# Mutating a nanobody against a schistosome ADF-H domain

The site on this ADF-H domain-containing protein from Schistosomatidae poses a mixed chemical problem. Threonines and methionines line a helical face, beside a strand bearing both hydrophobic and charged side chains. A binder must cover the nonpolar surface while satisfying the polar groups within it.

Target: MSELRVAEISEDTADNLKKFKFRKSQNTVALILKIDKEALKIEPEQILEDITLNNLKDSLPYHQPRYILLSYRYEKEDGRVAFPYCLLFSTPMGSATNLKMMYTTSLTNLMHKSGVTKVFELRDLEELSDEWLQENLDRTT

Starting nanobody: QVQLVESGGGLVQAGGSLRLSCAASGSTEGAIFDGWYRQAPGKQRELVAAIFSDGSIAYADSVKGRFTLSRDNAKNTVYLQMNSLKPEDTAVYYCNVIISRSYWGQGTQVTVSS

All structures and binding changes here are computed, not measured. Numbering is sequential along each chain and follows no antibody scheme. Every mutation is in the nanobody, and each trial is compared with the current lead, initially the starting sequence.

## Trial 1: Ile98Arg, Ile99Leu, Ser100Asn, Arg101Tyr

Predicted affinity decreases sharply with Ile98Arg, Ile99Leu, Ser100Asn and Arg101Tyr in CDR3. No reliable bound structure emerges. Ile98 normally rests against target Leu107 and Met111, a plausibly poor setting for a charge, but no mutation is isolated.

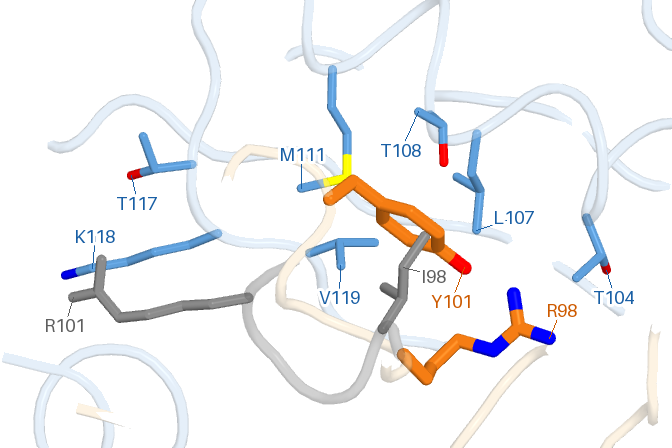
Arg101Tyr and Ile98Arg overlaid on the earlier pose near target Leu107, Met111 and Lys118, with old side chains gray, new ones orange and target residues blue. Dashes in these pictures mark polar contacts in a single prediction; the discussion ignores those that don't recur across predictions.

## Trial 2: Ile32Met, Tyr59Phe, Asn96His, Arg101Ala

Ile32Met, Tyr59Phe, Asn96His and Arg101Ala leave predicted affinity about the same, and are not kept. In CDR1, Met32 exchanges target Phe89 for Phe120, while His96 preserves the hydrogen bond to target Thr108. Ala101 gives up arginine's contacts with target Lys118 and Thr140, but also removes a like-charge pairing, so the effects may offset.

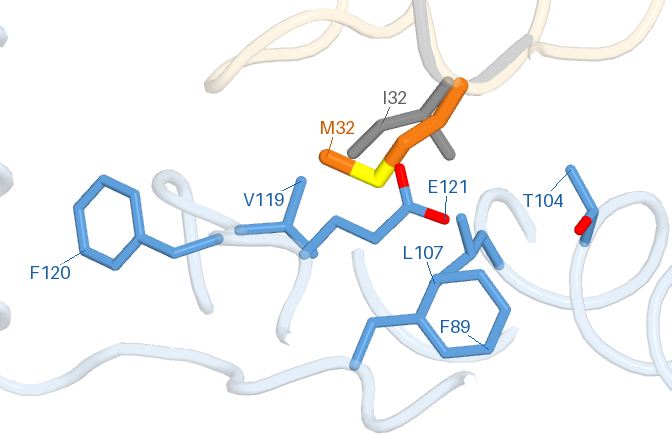
Ile32Met with target Phe89, Val119, Phe120 and Glu121.

## Trial 3: Tyr59Trp, Ile98Leu, Ile99Leu, Ser102Gln

Combining Tyr59Trp, Ile98Leu, Ile99Leu and Ser102Gln greatly decreases predicted affinity. Trp59 engages the target's N-terminus, Leu98 adds target Val119, and Gln102 hydrogen-bonds to target Thr108. However, binder Asn96 loses its bond to that threonine, and binder Arg101 its packing against target Lys118. Those losses may outweigh the gains.

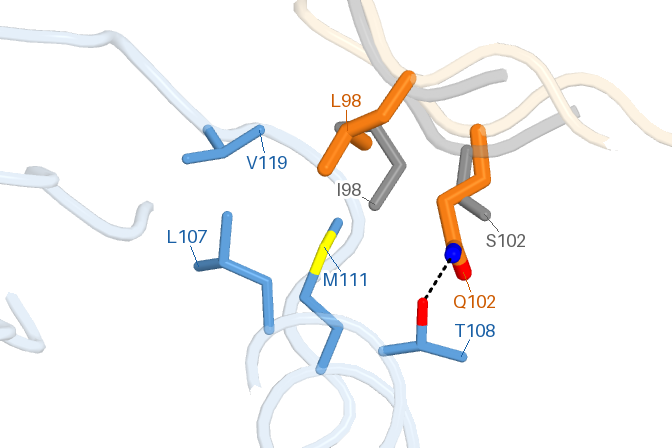
Ile98Leu and Ser102Gln with target Leu107, Thr108, Met111 and Val119.

## Trial 4: Phe33Met

Phe33Met decreases predicted affinity. This CDR1 position still meets target Thr104 and Thr105, but binder Asn96 loses its bond to target Thr108. Flexible methionine may seat less firmly against the helix.

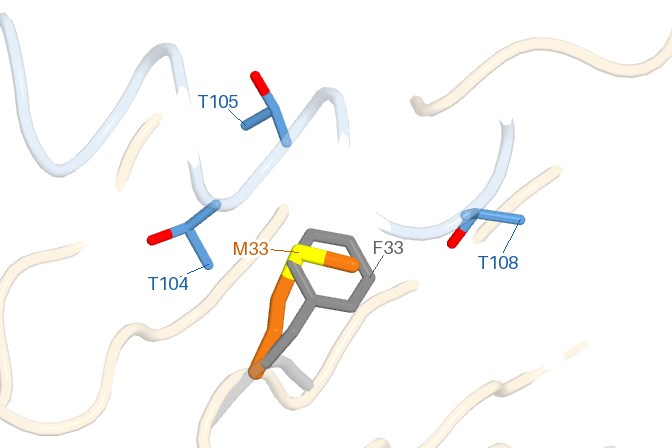
Phe33Met with target Thr104, Thr105 and Thr108.

## Trial 5: Ser53Leu, Tyr59Met, Asn96Arg, Ser100Leu

A large decrease in predicted affinity follows Ser53Leu, Tyr59Met, Asn96Arg and Ser100Leu. The complex cannot be placed with confidence. Arginine may be too long to replace Asn96 beside target Thr108, though any of the mutations could contribute.

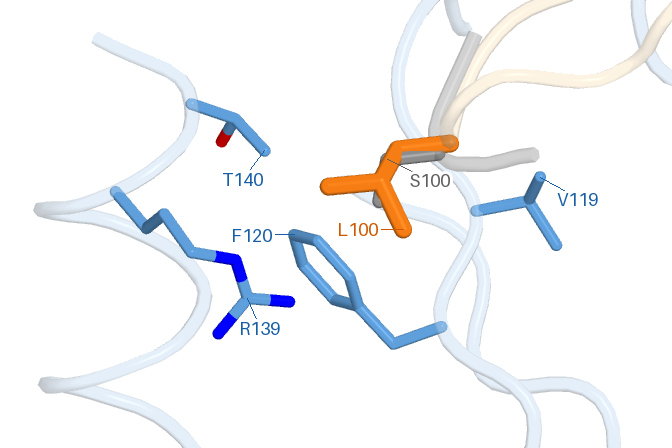
Ser100Leu overlaid on the earlier pose, with target Val119, Phe120, Arg139 and Thr140.

## Trial 6: Ser102Arg

With Ser102Arg, predicted affinity decreases steeply. The CDR3 serine only grazes target Met111 and Thr117. Arginine bonds to the backbone of target Thr108, but neighboring binder Arg101 no longer lies against target Lys118. A second long, positive side chain may unsettle the loop.

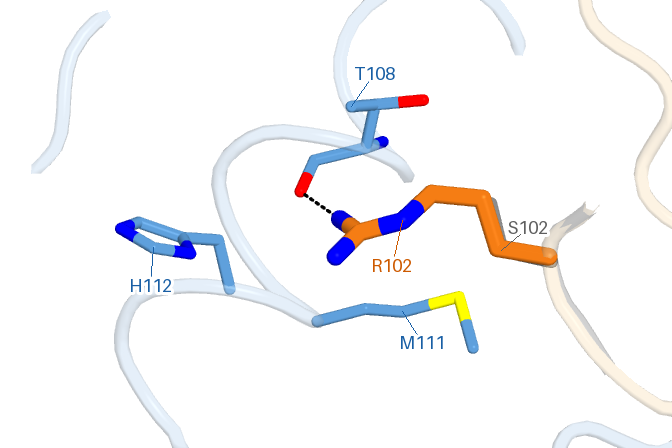
Ser102Arg with target Thr108, Met111 and His112.

## Trial 7: Arg101Trp

Arg101Trp greatly decreases predicted affinity. Tryptophan contacts target Thr117, abandoning the packing against target Lys118 and the bond to the target Thr140 backbone. Since alanine is tolerated within trial 2, ring bulk is a likelier cause than the loss of arginine alone.

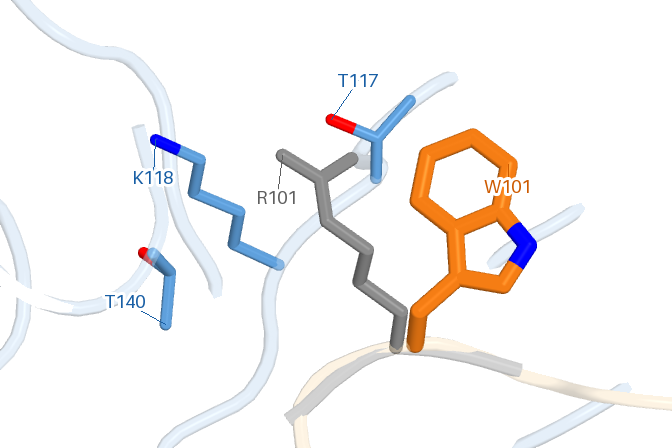
Arg101Trp with target Thr117, Lys118 and Thr140.

## Trial 8: Phe52Glu, Ala58Val, Tyr59Val, Ser102Trp

Together, Phe52Glu, Ala58Val, Tyr59Val and Ser102Trp cause a large decrease in predicted affinity. The binding geometry becomes uncertain. Phe52 in CDR2 covers target Met101, Thor104's side of the helix and Thr105, where burying a carboxylate could be costly, although it is not tested alone.

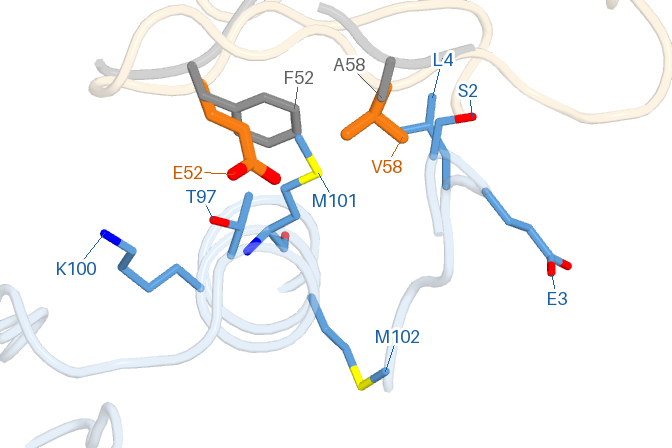
Phe52Glu and Ala58Val overlaid on the earlier pose, with target Leu4, Lys100 and Met101.

## Trial 9: Tyr59Trp, Asn96His, Ser100Leu, Arg101Tyr

For Tyr59Trp, Asn96His, Ser100Leu and Arg101Tyr, predicted affinity decreases sharply. There is no dependable pose to interpret. A ring at binder position 101 is a suspect, given trial 7.

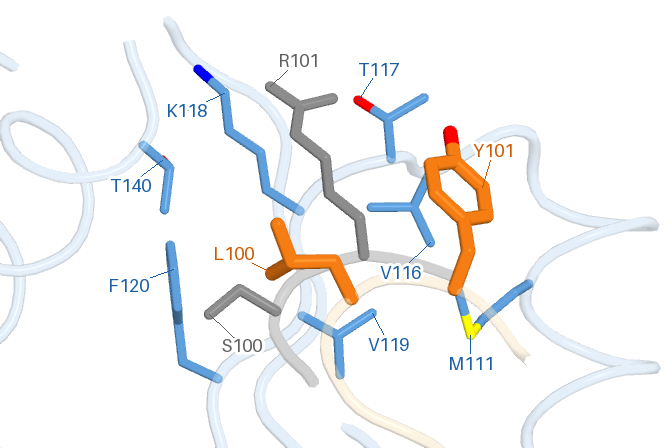
Ser100Leu and Arg101Tyr with target Lys118, Val119, Phe120 and Thr140.

## Trial 10: Ser102Glu

Ser102Glu increases predicted affinity, and the variant becomes the current lead. Where serine makes little contact, glutamate hydrogen-bonds to target Thr108 and His112 and lies against the histidine. Gln102 and Arg102 also reach that threonine but not the histidine, suggesting that a carboxylate able to accept bonds from both suits this spot.

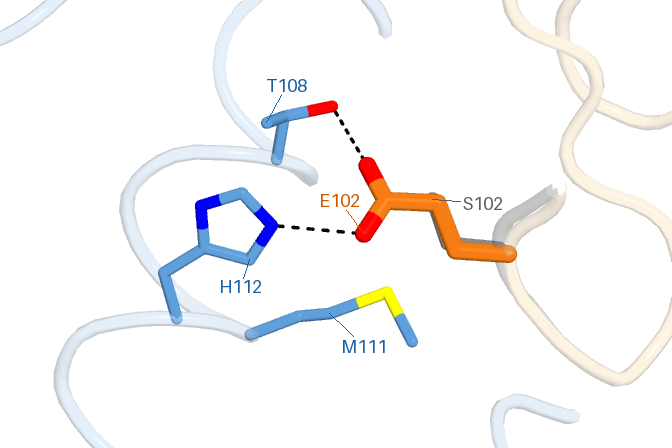
Ser102Glu with target Thr108, Met111 and His112.

## Trial 11: Ser56Glu

Predicted affinity decreases with Ser56Glu in CDR2. Both side chains merely brush target Met101, so the charge gains no partner. Binder Asp61 presses against like-charged target Glu3, and binder Ile98 loses target Met111; either shift could contribute.

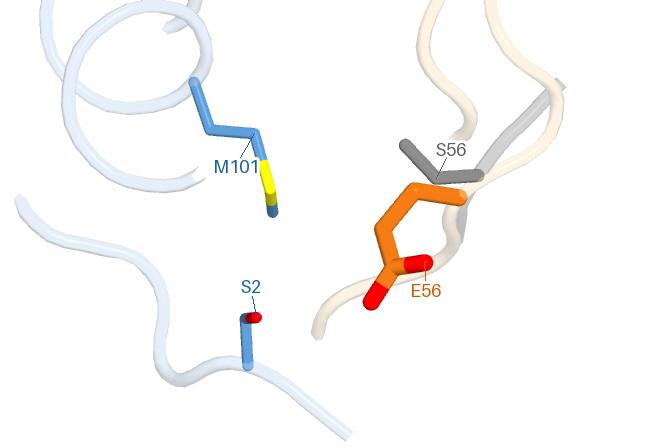
Ser56Glu with target Ser2 and Met101.

## Trial 12: Ser53Ala

Ser53Ala leaves predicted affinity essentially unchanged and is set aside. Either residue sits at the fringe of target Glu121 and Arg123, so this CDR2 hydroxyl appears to add little in the current lead.

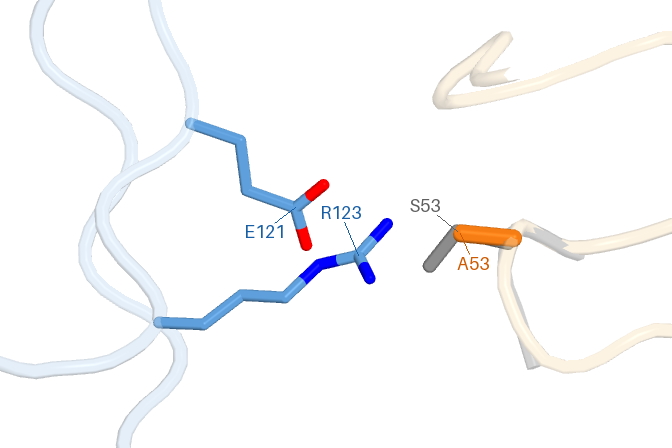
Ser53Ala with target Glu121 and Arg123.

## Trial 13: Ser100Arg

Predicted affinity holds steady with Ser100Arg, which is not retained. The backbone bond to target Val119 and the contact with target Phe120 survive. Arginine also reaches target Thr140 but approaches like-charged target Arg139, and binder Ile98 loses target Met111. Gains and costs seem to cancel.

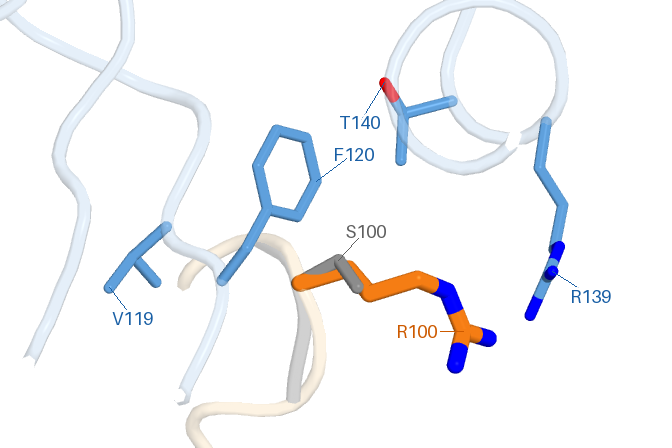
Ser100Arg with target Val119, Phe120, Arg139 and Thr140.

## Trial 14: Phe33Tyr, Phe52Trp, Ser53Lys, Ile99Leu

Phe33Tyr, Phe52Trp, Ser53Lys and Ile99Leu decrease predicted affinity by a wide margin. Tyr33 loses target Thr105, Trp52 loses target Leu4, and binder Glu102 no longer rests against target His112. Larger rings may crowd the helix, but the mutations cannot be separated.

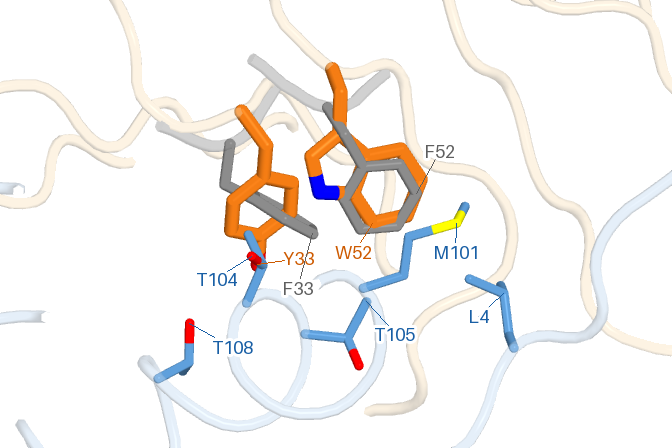
Phe52Trp and Phe33Tyr with target Leu4, Met101, Thr104 and Thr105.

## Trial 15: Tyr59Phe

Tyr59Phe makes no appreciable difference to predicted affinity, and the current lead stands. Both CDR2 rings skim target Ser2 and Leu4, suggesting that the hydroxyl is dispensable.

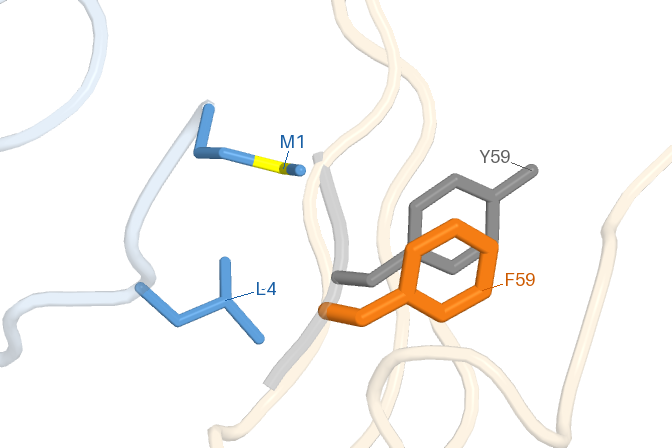
Tyr59Phe with target Met1 and Leu4.

## Trial 16: Ile98Phe

Ile98Phe produces a large decrease in predicted affinity. This mutation alone leaves no credible docking arrangement. The space beside target Leu107 and Met111 apparently requires a particular shape as well as hydrophobicity.

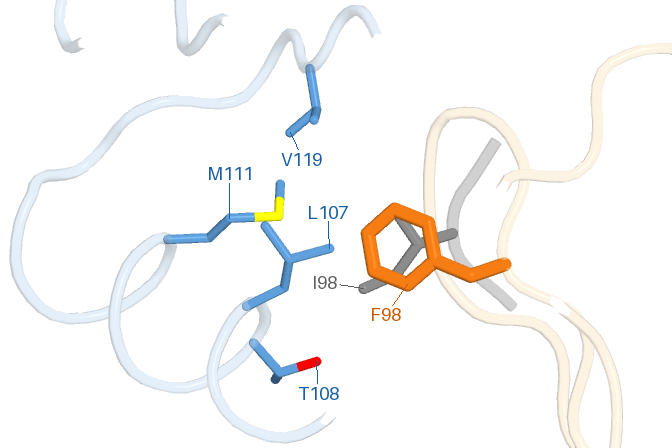
Ile98Phe with target Leu107, Thr108, Met111 and Val119.

## Trial 17: Phe33Leu, Phe52Leu, Ala58Gly, Ile99Leu

With Phe33Leu, Phe52Leu, Ala58Gly and Ile99Leu, predicted affinity increases, and all four join Glu102 in the current lead. Leu33 keeps target Thr104 and Thr105, and Leu52 keeps target Met101 and Thr104. Gly58 eases off target Leu4, while Leu99 remains peripheral.

Binder Asp54 gains a salt bridge to target Lys100, and binder Glu102 shifts its packing from target His112 to Thr108. Smaller side chains may let CDR2 settle into a better position, but the credit belongs to the set.

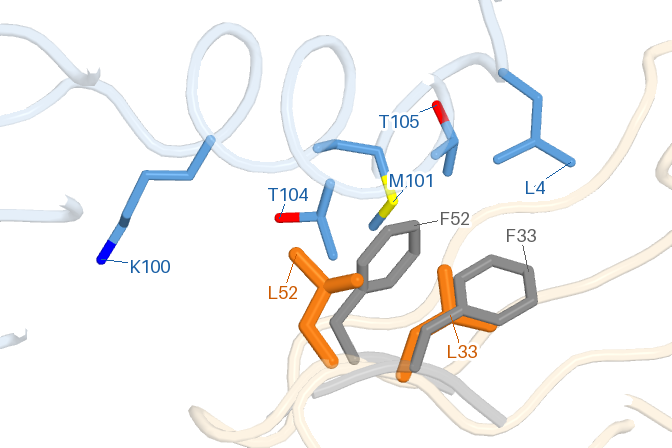
Phe52Leu and Phe33Leu with target Leu4, Lys100, Met101, Thr104 and Thr105.

## Trial 18: Gly58Ile

Gly58Ile decreases predicted affinity. Isoleucine adds contact with target Leu4 and Met101, yet binder Leu33 loses target Thr105. Bulk at this CDR2 position may lever the binder away from the helix.

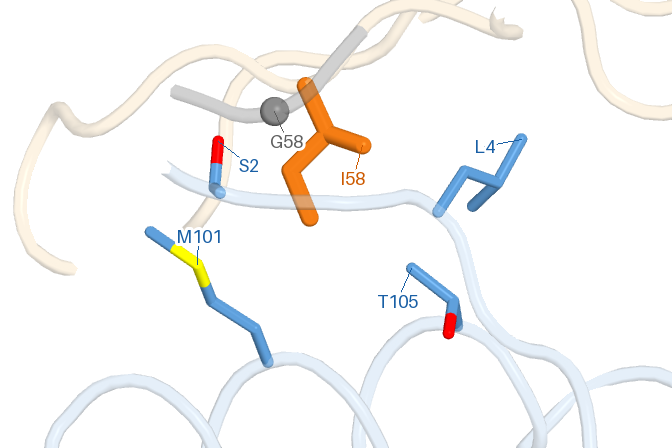
Gly58Ile with target Ser2, Leu4, Met101 and Thr105.

## The resulting design

The best design is that of trial 17, carrying Phe33Leu, Phe52Leu, Ala58Gly, Ile99Leu and Ser102Glu. Its interface is confidently modelled, and its predicted affinity is far above that of the start.

Final nanobody: QVQLVESGGGLVQAGGSLRLSCAASGSTEGAILDGWYRQAPGKQRELVAAILSDGSIGYADSVKGRFTLSRDNAKNTVYLQMNSLKPEDTAVYYCNVILSREYWGQGTQVTVSS

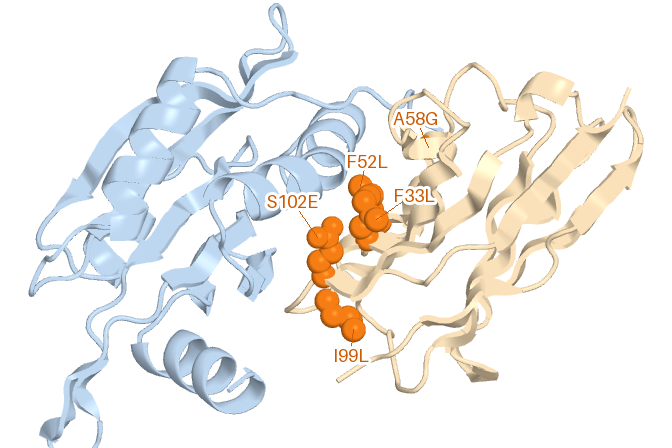
The final complex, with the target pale blue, the binder pale orange and side chains that differ from the start as orange spheres.

## What this target wants from a binder

The predictions favor modestly sized hydrophobic side chains against the helical face: binder Leu33 and Leu52 over target Met101, Thr104 and Thr105, and binder Ile98 against target Leu107. The leucines are supported only as part of a set, together with a small residue at binder position 58. Along the strand, binder Ile32 covers target Phe89 and Val119, while binder position 100 supplies a backbone bond and accepts serine or arginine.

Acidic residues are favored where they have partners. Binder Glu102, bonded to target Thr108 and His112, is the only gain traced to a single mutation, and binder Asp54 pairs with target Lys100.

The predictions disfavor bulky rings at binder positions 98 and 101, arginine at 102, methionine at 33, isoleucine at 58 and an unpaired glutamate at 56. A new contact seems worthwhile only if the rest of the interface stays seated.